Mutational analysis of a minibinder interface

The target was the organic solvent tolerance-like N-terminal domain-containing protein from Anaeromyxobacter.

Target sequence: MIALLAAALLAAAPAPAQGKPAAVRPAARGAARTAPDYRVDAAEVRYAFQRREVVFTGKPVTLTRDDAVLTCARLEAKNDEAGVIETAVCRGDVKLVRGERTVTCQTATYENAPARVTCDGAAVLRDRGTEAHGQRLVYELRTDEVKLEGGGAPVRITVPGAEVEQRRRELDAQRKERGK

Starting minibinder sequence: MNTFSLDAEDFRGLPPAAQQALMIVLMAQSLFLFLADGPDDPERRAERAEFARQFREFNRLAEEAQRQ

Predicted structure:
């Protein structure tokens, strides 16, 4: 479950219900898939040809993909010389929401080459009452591994008692079915 | 086709402000195309390659127009 929560940081990893959304194109090939709704809202945008870098600034910058919403004060993205995304950085009051999942931090960074997302500075992950607090959350997309680091202070995880009891009931039911 | 129906010659004929606006649109599409399903999604491979080719070509032409 932690891996699914970290994937929400990019607003690109929907729940497994659909698998792979279609690209943002008006003319989808065949009608097998519905194109996801993509939107970016910002007060200002600039592009630098020499650096292949776009900067969105706003109150806030908002990225929307389907039911996933990412907000921050400033979004910087750049492509390499081959035209492939290199990095994307959201700075200032970063908040990602999808369903009951919320991730907040001060800076979120995507690096394409290592396939890594880092949510840095007072990282908080919330999912249906469970909270995890740390200094930095790192998600490795290729291995589907999530790491929450305290940066010198302990990581803190809080699980509501009701969630613990419901999970216990679910596991007991599974054992009963597997046991015959 | 790629994300746009413009070819390189059509792009070269645009005024500088329009070239700028188009590159902004391409960057927004890059955010959604490459971040959507991770860097290694095989179902997006051809689409991502074509986008990258178009982006590279248009950015080169726009940069050349600035120097002229």
């Amino acid at each position: 479950m932690i891996a699914l929560l970290a994937a929400a940081l990019l607003a690109a990893a929907p729940a497994p219900a659909q698998g792979k959304p279609a690209a943002v194109r008006p003319a989808a090939r065949g009608a097998a898939r519905t194109a996801p709704d993509y939107r970016v809202d910002a007060a200002e945008v600039r592009y630098a040809f020499q650096r292949r870098e776009v900067v969105f600034t706003g109150k806030p910058v908002t990225l929307t993909r389907d039911d996933a919403v990412l907000t921050c004060a400033r979004l910087e993205a750049k492509n390499d010389e081959a035209g492939v995304i290199e990095t994307a950085v959201c700075r200032g009051d970063v908040k990602l929401v999808r369903g009951e999942r919320t991730v907040t931090c001060q800076t979120a960074t995507y690096e394409n080459a290592p396939a890594r997302v880092t949510c840095d500075g007072a990282a908080v992950l919330r999912d249906r009452g469970t909270e995890a607090h740390g200094q930095r959350l790192v998600y490795e997309l290729r291995t589907d591994e999530v790491k929450l680091e305290g940066g010198g202070a302990p990581v803190r995880i809080t699980v509501p008692g009701a969630e613990v009891e419901q999970r216990r009931r679910e596991l007991d039911a599974q054992r009963k079915e597997r046991g015959k | 086709m790629n994300t746009f129906s413009l070819d390189a010659e059509d792009f070269r004929g645009l005024p500088p402000a329009a070239q700028q606006a188009l590159m902004i649109v391409l960057m927004a599409q890059s955010l959604f195309l490459f971040l959507a399903d991770g860097p290694d999604d095989p179902e997006r491979r051809a689409e991502r390659a074509e986008f990258a080719r178009q982006f590279r070509e248009f950015n080169r032409l726009a940069e050349e127009a600035q120097r002229q």

All structures and changes in binding described here were predicted by computation, and none was measured experimentally.

The first variant, N59D in helix 3 of the binder, gave a predicted loss of affinity. N59 had hydrogen-bonded to target Y47 and the backbone of F49 while resting against F49, whereas the variant could not be placed reliably. Aspartate has nearly the shape of asparagine but is charged and lacks its side-chain hydrogen-bond donor, and either difference could have been responsible. The starting design remained the parent sequence, the basis for further mutation and comparison.

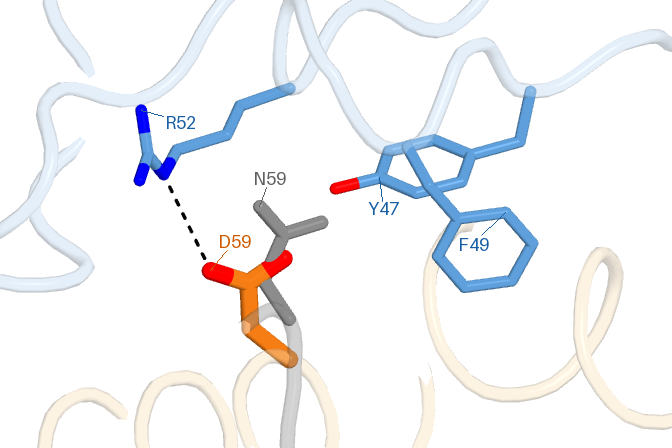
N59D near target Y47, F49 and R52, with the old side chain gray, the new one orange and target residues blue. Each close-up shows one of several predicted models, with close polar atoms joined by dashes; the description keeps to bonds found in a majority of the models.

Combining S30Q in helix 2 with R44S in helix 3 decreased predicted affinity sharply. S30 had hydrogen-bonded to target N79, while R44 had no consistent partner. No dependable binding mode emerged. The longer glutamine may have fitted poorly beside N79, although the two mutations were not separated.

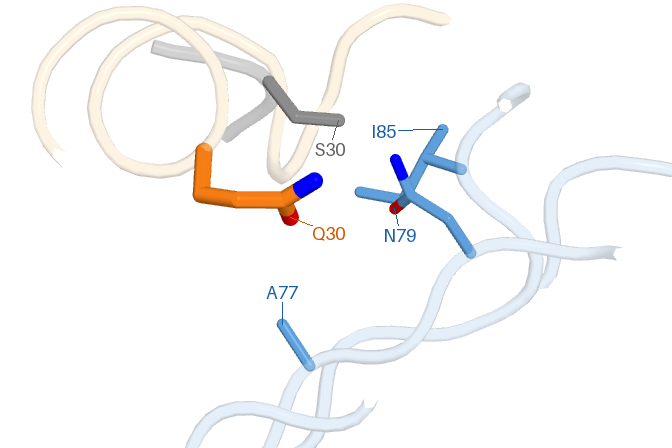
S30Q overlaid on the parent pose, near target A77, N79 and I85.

D37V with N59V also produced a large predicted loss, again leaving the binder's placement uncertain. D37, in helix 2, had only grazed target R65. Valine at position 59 could not reproduce the asparagine's side-chain hydrogen bonds, a plausible cause, but the removal of D37 may have contributed too.

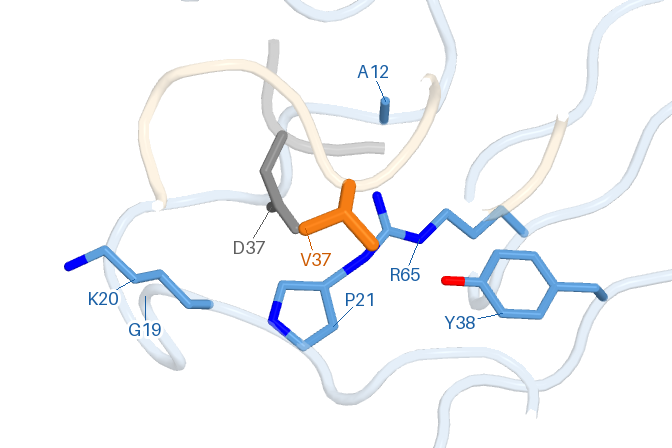
D37V overlaid on the parent pose, with target residues including Y38 and R65.

The pair D41L and E63L brought a predicted gain and was carried forward. Loop position 41 made no lasting contact before or after. In helix 3, E63 had lain against target Q50, and the leucine reached both Q50 and F49 as the binder shifted. A nonpolar side chain probably suited the F49 ring, though neither mutation was tested alone.

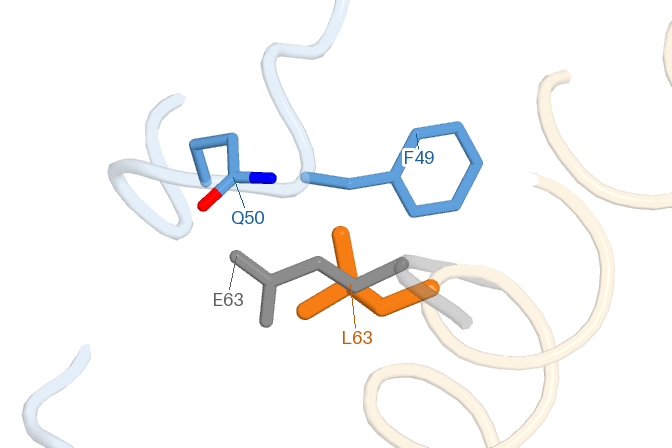
E63L beside target F49 and Q50.

With F34Y and A36F, both in helix 2, predicted affinity increased again, and both entered the parent sequence. Y34 kept the contacts with target V84 and I85 and added Y110 and N112. F36 lay against target R65 and A68, without the backbone hydrogen bond that A36 had made to R65. Binder L35 also reached target A88, while S30 lost its bond to target N79. Together, the larger side chains may have buried enough surface to outweigh the lost bonds.

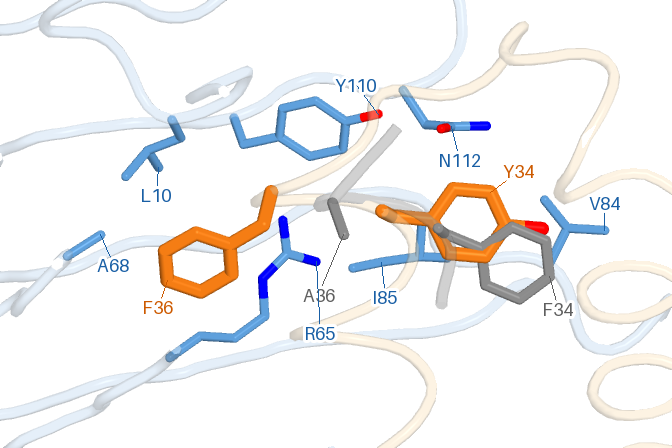
F34Y and A36F among target R65, A68, V84, I85, Y110 and N112.

F36W left predicted affinity essentially unchanged and was not retained. Tryptophan preserved the contacts with target R65 and A68 and extended to target L63, and the bond between binder S30 and target N79 returned. The site apparently had room for a larger ring without rewarding it.

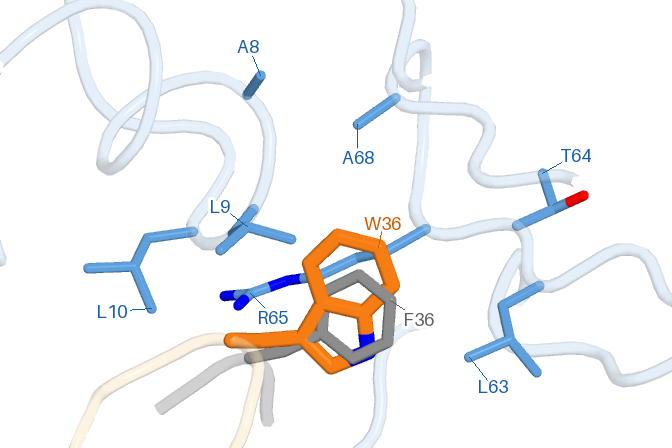
F36W near target L63, T64, R65 and A68.

For L31E, in helix 2, the result was a large predicted loss. Leucine had touched target A77, and glutamate touched both A77 and I85. Both neighbours are nonpolar, so the likely cost was drawing a carboxylate out of water without a compensating partner. An added contact need not be a favorable one.

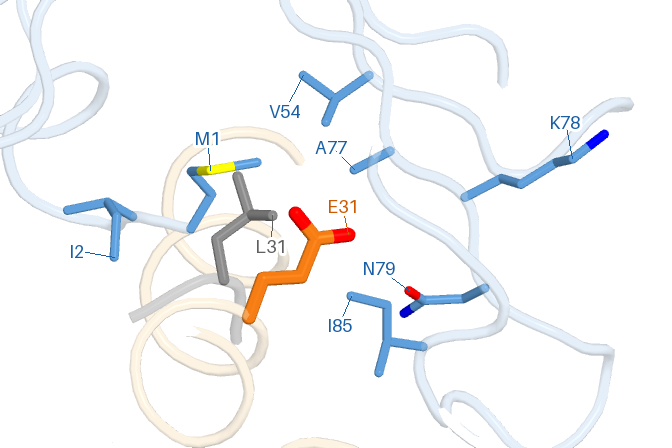
L31E near target V54, A77, N79 and I85, with the parent binder overlaid on the new pose.

F4L together with M27A made little difference to predicted affinity, and the parent sequence was kept. Neither residue at loop position 4 engaged the target steadily. M27, in helix 2, had spanned target Y47, V54, A77, K78 and N79, of which alanine retained only V54. The binder shifted and regained the bond from S30 to target N79, which may have compensated. In this background, the methionine seemed less important than its extensive contacts suggested.

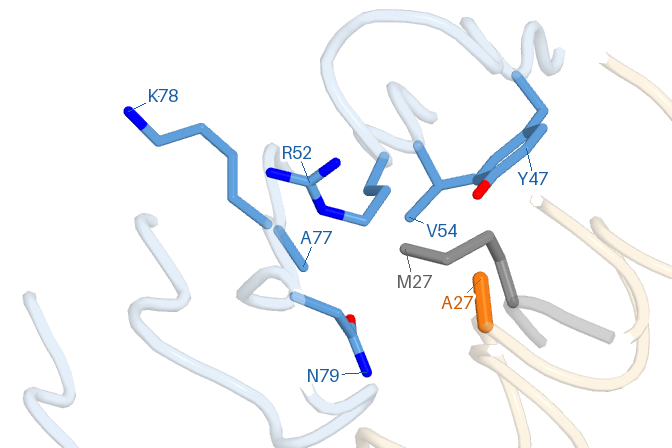
M27A among target Y47, V54, A77, K78 and N79.

Y34R decreased predicted affinity. Of the tyrosine's target partners, V84, I85, Y110 and N112, arginine kept only I85. In the shifted complex, binder L31 and L35 parted from target A77 and A88, respectively, although binder P39 met target L141. A flexible, charged side chain was probably a poor substitute for a ring on this largely nonpolar patch.

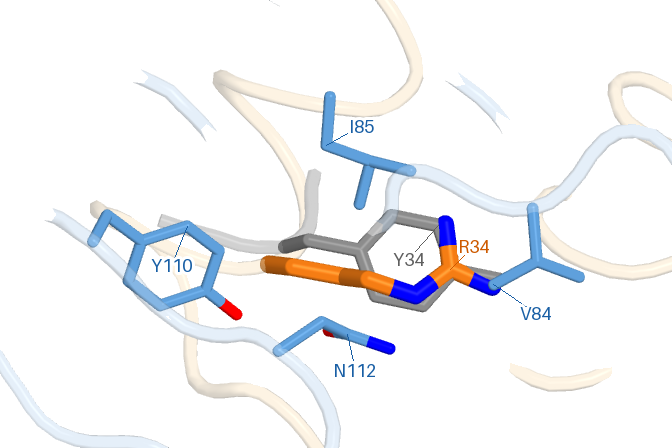
Y34R near target V84, I85, Y110 and N112, with the parent binder overlaid on the new pose.

The neighbouring mutation, L35F, was predicted to be about neutral and was set aside. Phenylalanine retained target A88 and Y110 and added L70. Elsewhere, binder I24 reached target F56, binder F36 reached target L96, and the backbone of binder F32 hydrogen-bonded to target R65. The contacts did not explain why these additions brought no benefit.

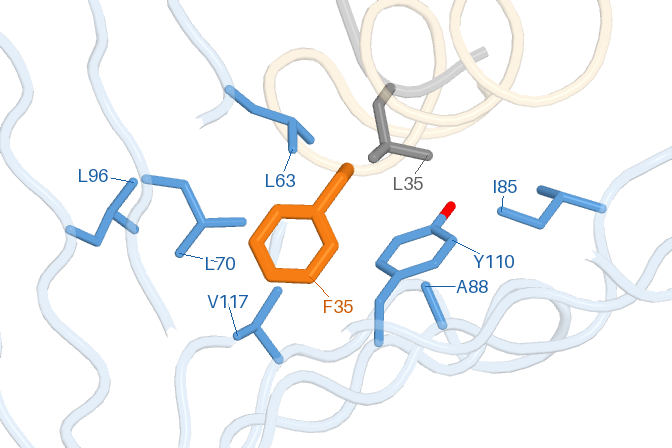
L35F among target L70, A88, L96 and Y110.

R56N, in helix 3, likewise yielded no appreciable change in predicted affinity and was not adopted. Both side chains rested against target A82, but the hydrogen bond moved from the backbone of A82 to that of E81. As the binder shifted, S30 recovered its bond to target N79, while Y34 and L35 lost target N112 and A88, respectively. This target loop appeared to accept either polar side chain.

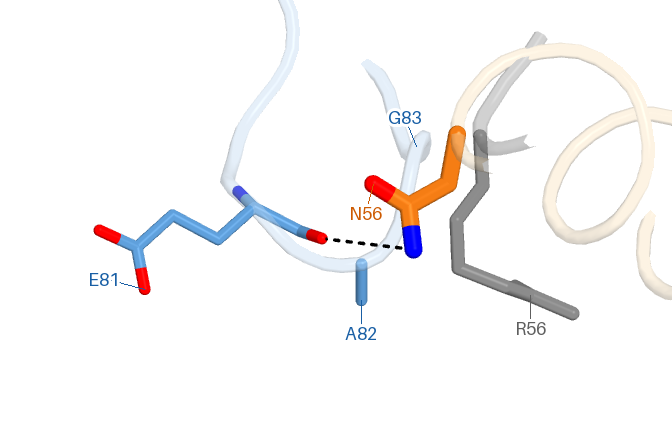
R56N beside target E81, A82 and G83.

When L31K was paired with D40E, predicted affinity decreased steeply. L31 had contacted target A77, and loop residue D40 had formed a salt bridge with target R142, but the variant could not be positioned with confidence. Since D40E preserved the negative charge and L31E had already fared badly, charge at position 31 was the likelier cause, though an effect of D40E could not be excluded.

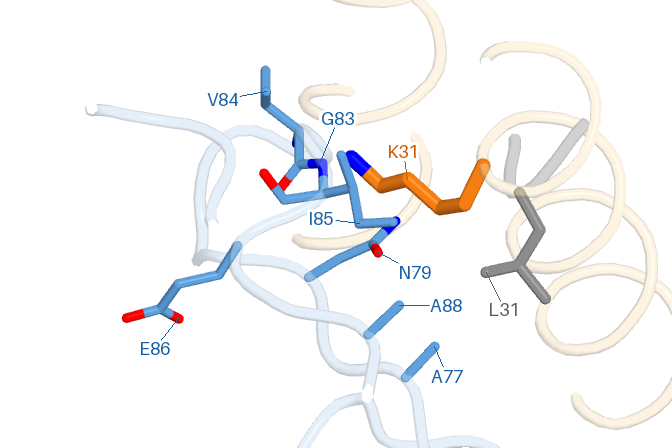
L31K overlaid on the parent pose, near target A77, N79, I85 and A88.

A variant carrying M1L and L31T roughly matched the parent sequence in predicted affinity and did not replace it. Binder position 1 lost a marginal contact with target A35. T31 touched target A77 and I85, just as glutamate had, which suggested that the site tolerated a small, neutral polar residue far better than a charge. Binder F32 also exchanged target R65 for F56, and binder R44 hydrogen-bonded to the backbone of target T34.

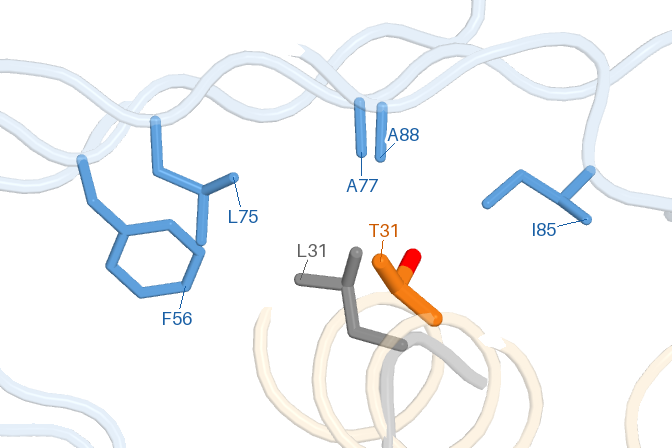
L31T among target F56, L75, A77 and I85.

N59M caused a large predicted loss. Methionine still lay against target F49 but formed neither of the hydrogen bonds to Y47 and the F49 backbone. The binder moved, separating its L31 from target A77 and its L63 from target Q50. Taken with the aspartate and valine variants, this implied that position 59 depended on the hydrogen bonding of a neutral amide.

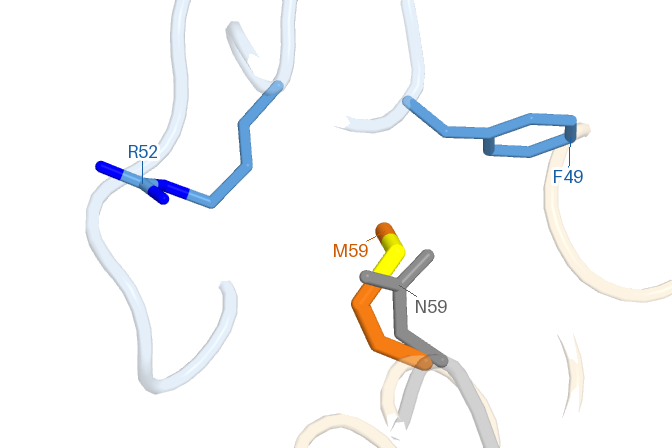
N59M near target F49 and R52, with the parent binder overlaid on the new pose.

F32L, in helix 2, gave a predicted gain and was kept. Phenylalanine had contacted target Y38, R39, V40, L63, T64 and R65, whereas leucine retained only Y38, R39 and L63. Binder L33 and F36 now reached target Y38, and L31 reached target L75. Meanwhile, binder Y34, L35 and P39 lost target Y110, A88 and A115, respectively. The smaller side chain may have let the helix settle more favorably against the target's strands.

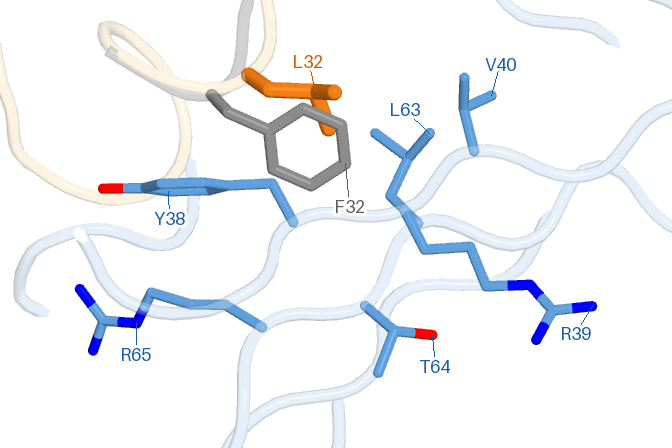
F32L among target Y38, R39, V40, L63, T64 and R65.

This variant, combining F32L, F34Y, A36F, D41L and E63L, was the best design overall. It showed a large predicted gain over the start, and its interface was modelled with confidence.

Final minibinder sequence: MNTFSLDAEDFRGLPPAAQQALMIVLMAQSLLLYLFDGPDLPERRAERAEFARQFREFNRLALEAQRQ

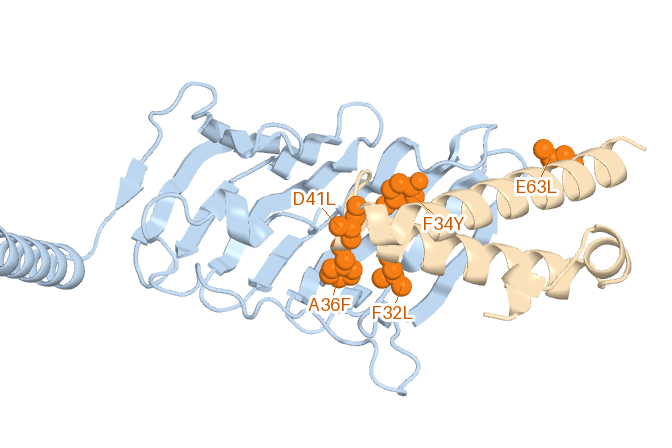
The final complex, with the target pale blue, the binder pale orange and side chains that differ from the start as orange spheres.

Overall, the predictions favored a largely nonpolar helix 2 laid against the target's strands. Position 31 called for an uncharged side chain near target L75 and A77, and position 32 preferred leucine to phenylalanine beside target Y38. Y34 and F36 were favored as a pair, with Y34 near target I85 and N112 and F36 near target Y38 and R65. Further enlargement at positions 35 and 36 added nothing. Binder D37 and D40 formed salt bridges with target R65 and R142 in the final model, although their contributions were never isolated.

In helix 3, the predictions most clearly favored asparagine at position 59, hydrogen-bonded to target Y47 and the F49 backbone. Binder Q20, M23, I24, F55 and A62, all untested, surrounded these target aromatics, and leucine at binder position 63 appeared to suit F49. Position 56 accepted either arginine or asparagine. The changes to avoid were replacing N59, placing a charge at position 31, exchanging the ring at position 34 for arginine and, less certainly, lengthening S30 to glutamine.